# Reading a minibinder interface on a NadR/Ttd14 AAA domain

The surface this binder covers is mostly helical, with hydrophobic side chains among polar and charged ones and loops alongside. It belongs to an archaeal NadR/Ttd14 AAA domain-containing protein, and the 75-residue minibinder meets it with three helices.

Target sequence: MDAIFRKARLTFIVLEGFSGTGKTTLAKTLEQRGWMRLAESAHAVSSEIPVGERADTFSDFSLVGATMQYASIIARSRREREIVAEGYFLSDLAYALIRYELRKSAAYPHLLEMVRNVLRERVLRPDLYLLLRAHPATIRRRQEEKNEREKNVSKFFRERYYTAIEYIHGELRQGNLEIVNTDSDAEKTLAMIMTKLRSHGIEVSAS

Starting binder: MDDFEIYDFGLMLIKKGLEVKVKENGKNEKVKKIVKKQIEFLEKAIKELDEEDEEEKEMYTQELELYKEFLKKME

All structures and binding effects here are computed, so treat them as plausible estimates rather than measurements. Each round mutates the best design so far, and only improvements carry forward.

## Helix 1 and the supporting helices

Here, mutating binder glycine 10 to serine is predicted to lower binding sharply. Gly10, in helix 1, just grazes target Gly65 and Met68, and with serine the binder cannot be placed reliably. The helices probably approach too closely to admit a side chain, so glycine stays.

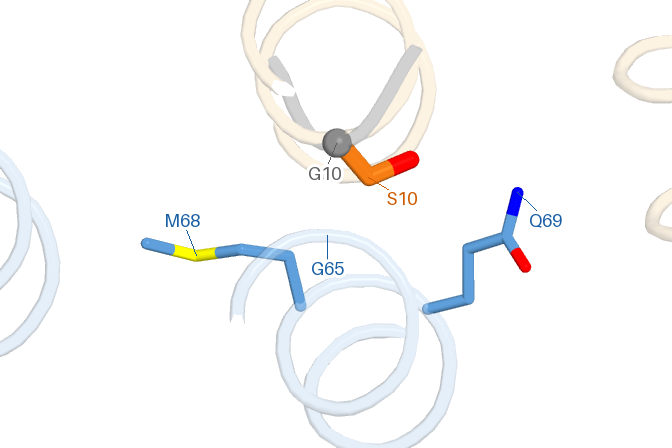
Glycine 10 to serine beside target Gly65, Met68 and Gln69, with the old side chain gray, the new one orange and target residues blue. Here and below, any dashes link polar atoms that lie close in one sampled model; some don't hold up in repeat predictions, and the text doesn't count them.

Relative to the best design so far, the tyrosine 60 to lysine variant is predicted to bind better, and it is kept. Neither side chain steadily touches the target from this helix 3 position. Elsewhere, binder Ile6 trades target Leu124 for Met68, Met1 trades target Glu121 for Arg122, and Leu13 reaches target Val115. These shifts do not clearly explain the gain.

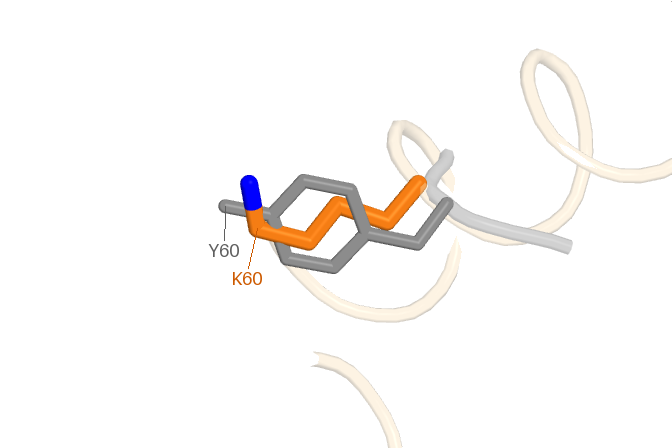
Tyrosine 60 to lysine, with no target residue near enough to draw.

With glycine 17 to serine and phenylalanine 41 to leucine, the modelled interaction loses much of its strength. Gly17 on helix 1 lies against target Phe58 and Phe61 with little contact, while Phe41 on helix 2 covers target Ala44, Val45 and Ser46. The variant has no trustworthy placement and is dropped. Crowding at 17, loss of the broad ring at 41, or both could be responsible.

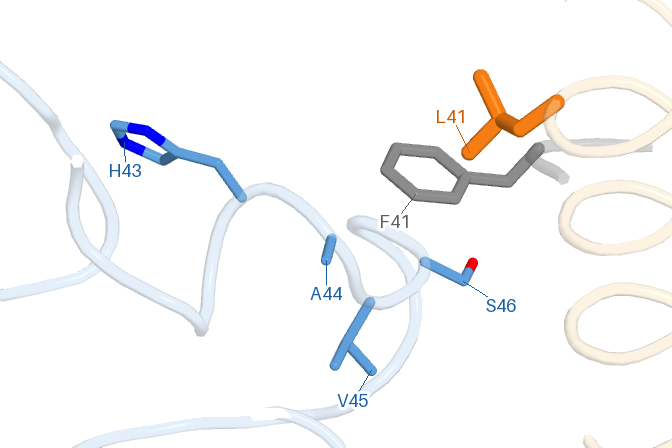
Phenylalanine 41 to leucine beside target His43, Ala44, Val45 and Ser46.

## Around target Ser72 and Arg76

Here glutamate 55 to glutamine keeps predicted binding steady. The neutral amide on helix 3 still rests against target Arg76 but gives up the salt bridge. A new bridge between binder Glu5 and target Arg122 may compensate, or the original may matter little. Glu55 stays.

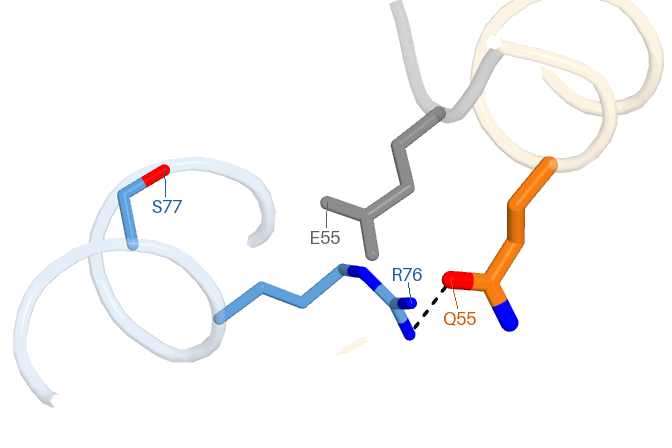
Glutamate 55 to glutamine beside target Arg76 and Ser77.

Compared with the best design so far, the variant with tyrosine 7 to alanine and lysine 16 to isoleucine is expected to bind better, and both mutations carry forward. On helix 1, Tyr7 leans on target Gln69, whereas Ala7 only brushes it and target Ser72. Ile16 keeps lysine's contact with target Phe61, and binder Met1 and Ile6 regain target Glu121 and Leu124, respectively. A hydrophobic branch may suit the aromatic ring, and removing tyrosine may let the helix settle, but the effects cannot be separated.

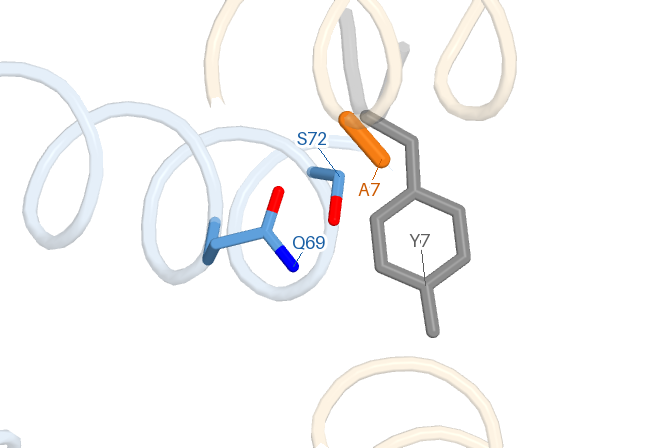
Tyrosine 7 to alanine beside target Gln69 and Ser72.

The interaction made by the aspartate 3 to glutamate variant gains predicted strength, so the mutation is adopted. Both residues, at the start of helix 1, touch target Ser72 and Arg76, yet only aspartate makes a salt bridge with that arginine. The longer side chain may fit more comfortably, though the contacts do not account for the improvement.

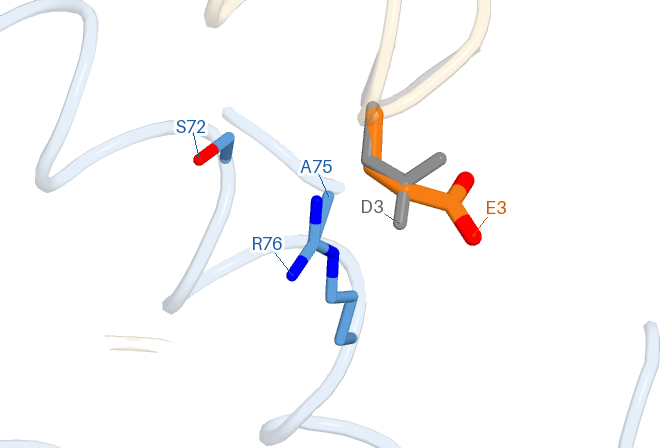
Aspartate 3 to glutamate beside target Ser72, Ala75 and Arg76.

## Flanking contacts of helices 1 and 2

Here valine 20 to alanine with glutamate 48 to asparagine greatly lowers computed binding, and neither is kept. Val20 on helix 1 sits against target Thr57, which alanine hardly reaches. Binder position 48, on helix 2, has no stable target contact in either form. Lost packing is the visible suspect, but asparagine also favors helices less than glutamate does.

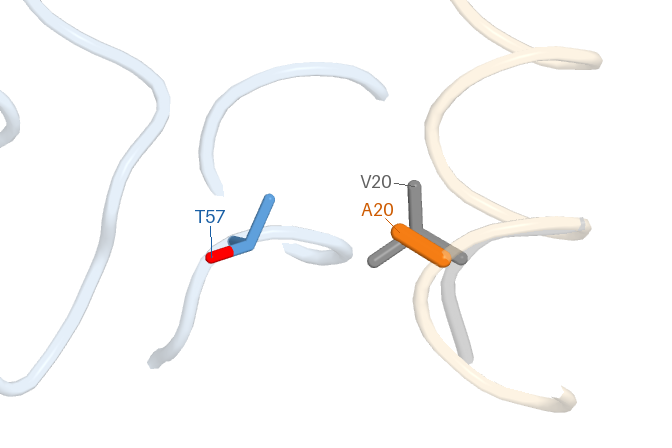
Valine 20 to alanine beside target Thr57.

Relative to the best design so far, the leucine 11 to alanine variant is predicted to bind far worse. Leu11 on helix 1 only skims target Gln69, yet the alanine variant yields no dependable complex. So light a contact hardly explains the loss; leucine, which stays, may also support the binder's own fold.

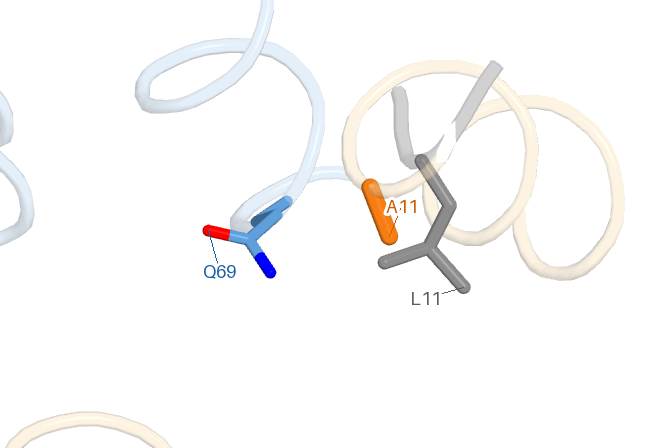
Leucine 11 to alanine beside target Gln69.

With lysine 37 to asparagine, the interaction is expected to keep its strength. Either residue meets target Glu48 from helix 2. Binder Gln38 and Lys60 add hydrogen bonds to target Ser46 and the Ala42 backbone, respectively, and binder Glu63 reaches target Gln69. Extra contacts need not mean a better design, and Lys37 remains.

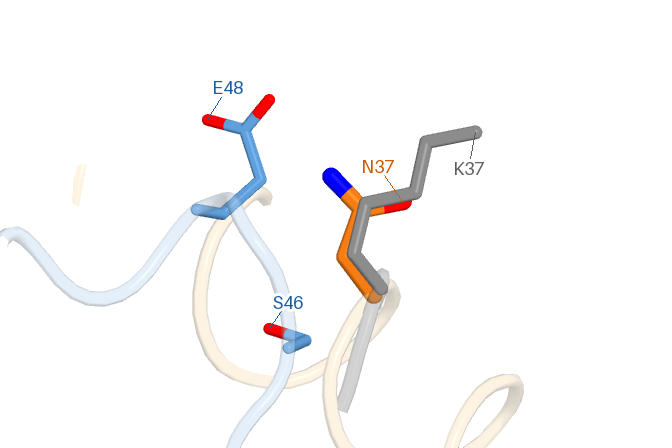
Lysine 37 to asparagine beside target Ser46 and Glu48.

## Along the target's central helix

Here leucine 13 to alanine with methionine 59 to isoleucine leaves predicted binding about level. Leu13 spans target Phe61, Val64, Gly65, Met68 and Met114, of which alanine retains only Met114. On helix 3, Met59 lies along target Gln69, Tyr70 and Ile73, while isoleucine merely grazes target Gln69 and Ser72. New contacts from binder Phe9 to target Asn117 and binder Met12 to target Met114 may offset the losses. Neither mutation is adopted.

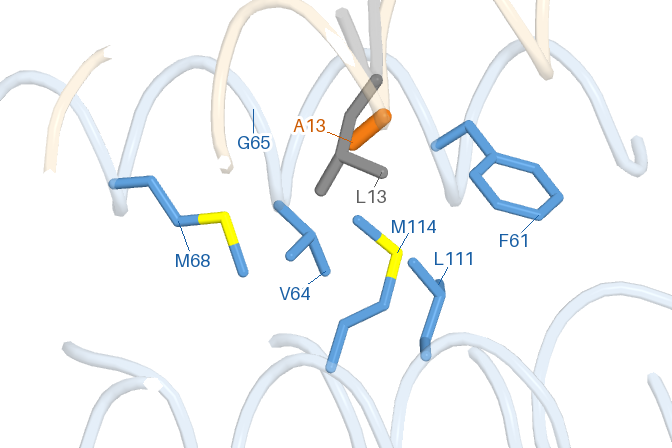
Leucine 13 to alanine beside target Phe61, Val64, Gly65, Met68, Leu111 and Met114.

Against the best design so far, the variant with glutamate 3 to glutamine and glutamine 38 to asparagine is expected to bind worse. Gln3 keeps target Arg76 but loses target Ser72, along with the charge that complements arginine. On helix 2, the shorter Asn38 touches target Ser46 and Ile49 without glutamine's hydrogen bond to the Ser46 backbone. Either loss could matter, and both mutations are discarded.

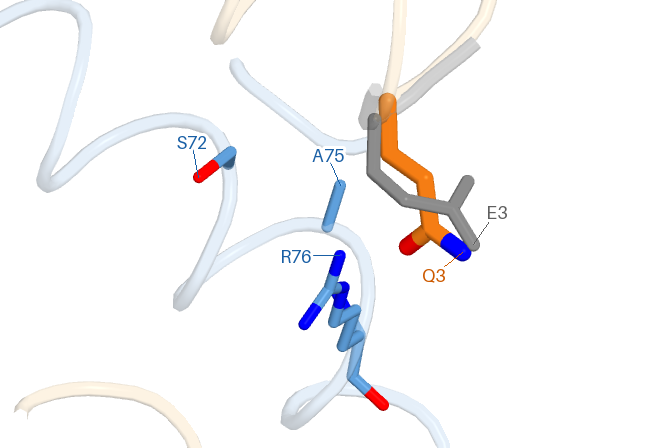
Glutamate 3 to glutamine beside target Ser72, Ala75 and Arg76.

With glutamate 56 to lysine and glutamate 63 to aspartate, the modelled interaction weakens greatly. Glu56 hydrogen-bonds to target Tyr70 and touches target Ile73, while Glu63 brushes target Gln69. Neither replacement holds a contact, and binder Glu55 loses its salt bridge to target Arg76. Charge reversal, shortening or both seem to loosen helix 3 from the surface, so the glutamates stay.

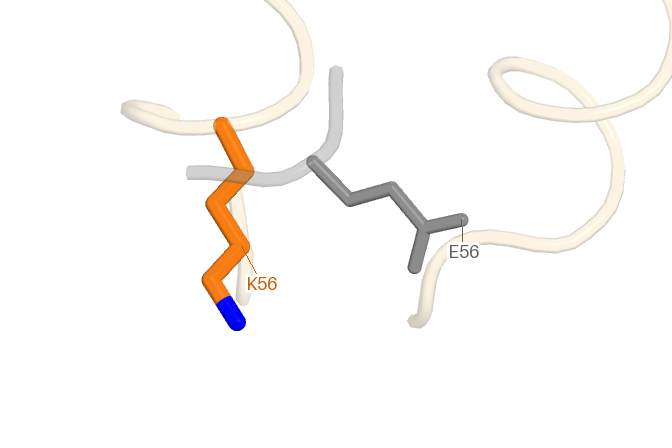
Glutamate 56 to lysine, with the old binder overlaid on the new pose and no target residue near enough to draw.

Here isoleucine 14 to asparagine lowers predicted binding and is rejected. Ile14 on helix 1 covers target Gly65, whereas asparagine makes only glancing contacts with target Phe61, Ser62, Gly65 and Ala66. Glycine leaves a hollow on a helix, which a hydrophobic branch probably fills better than an amide needing hydrogen-bond partners.

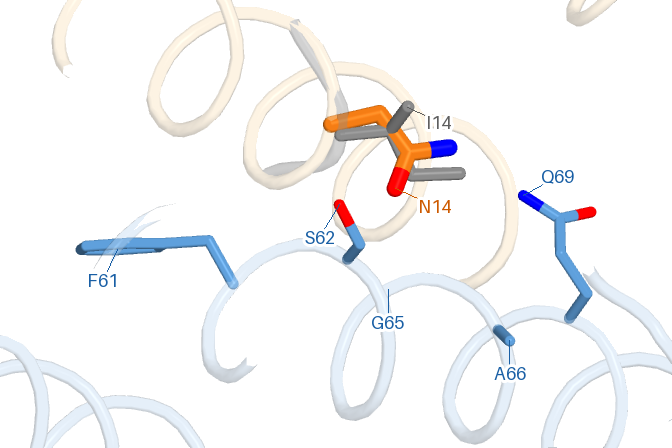
Isoleucine 14 to asparagine beside target Phe61, Ser62, Gly65, Ala66 and Gln69.

## Around target Met68

Relative to the best design so far, the variant with phenylalanine 9 to leucine and leucine 13 to glutamine is predicted to bind better, and both mutations are kept. Phe9 touches target Met68, Met114 and Val118; leucine keeps only Met68. Gln13 gives up target Phe61, Val64 and Gly65, retains Met68 and Met114, and adds target Leu111 and a hydrogen bond to target His110. Glutamine may suit this spot by pairing a nonpolar stem with a polar tip, although Leu9 could also contribute.

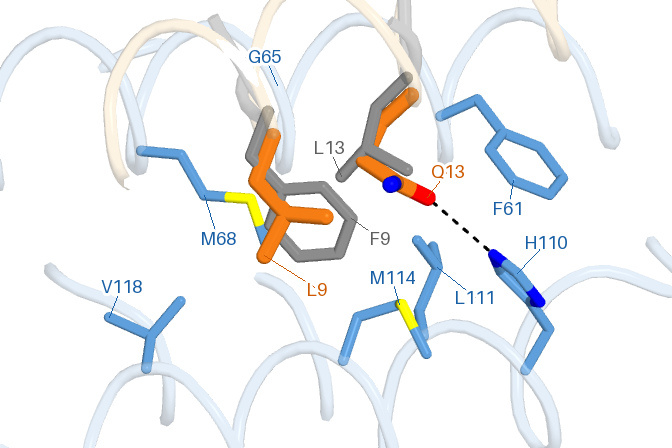
Leucine 13 to glutamine and phenylalanine 9 to leucine beside target Phe61, Gly65, Met68, His110, Leu111, Met114 and Val118.

The interaction made by the glycine 10 to leucine variant loses a great deal of predicted strength. Gly10 lightly touches target Gly65, Met68 and Gln69, and leucine leaves the binder without a credible placement. Since a small polar residue and a large hydrophobic one both fare badly, lack of room is the likely cause. Glycine stays.

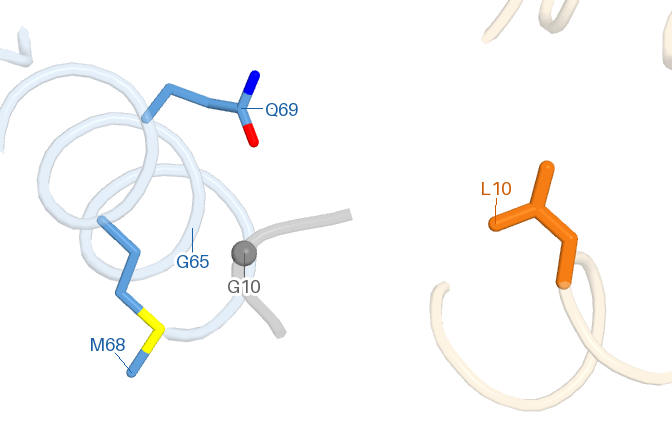
Glycine 10 to leucine, overlaid on the earlier design's pose, beside target Gly65, Met68 and Gln69.

## The whole interface

The best design overall is predicted to bind far better than the start, with a confidently modelled interface. It carries aspartate 3 to glutamate, tyrosine 7 to alanine, phenylalanine 9 to leucine, leucine 13 to glutamine, lysine 16 to isoleucine and tyrosine 60 to lysine.

Final binder: MDEFEIADLGLMQIKIGLEVKVKENGKNEKVKKIVKKQIEFLEKAIKELDEEDEEEKEMKTQELELYKEFLKKME

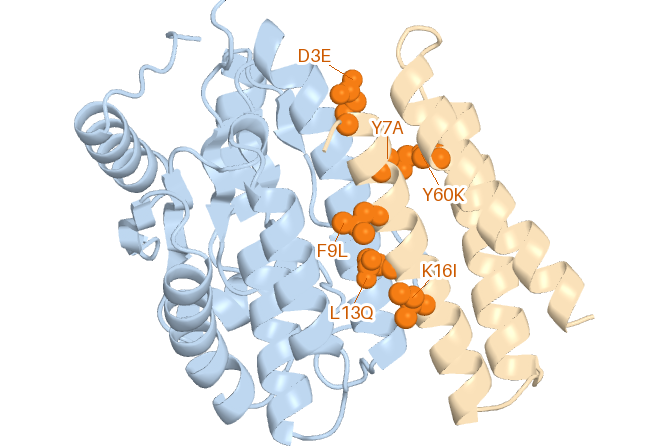
The final complex, with the target pale blue, the binder pale orange and side chains that differ from the start as orange spheres.

The predictions favor a close-fitting helix 1, with glycine at 10, leucine at 11 and hydrophobic Ile14 over target Gly65. They prefer glutamate to aspartate at binder position 3, beside target Arg76, and lysine to tyrosine at 60, for unclear reasons. Small Ala7 with hydrophobic Ile16 is favored as a pair, as is Leu9 with a Gln13 that reaches target His110.

Paired mutations also suggest, less directly, keeping binder Gly17 small, Val20 against target Thr57, aromatic Phe41 over target Val45, Gln38 bonded to the target's Ser46 backbone, and glutamates at binder positions 56 and 63. Most clearly, the predictions argue against adding a side chain at binder position 10, trimming 11 to alanine or putting a polar amide at 14.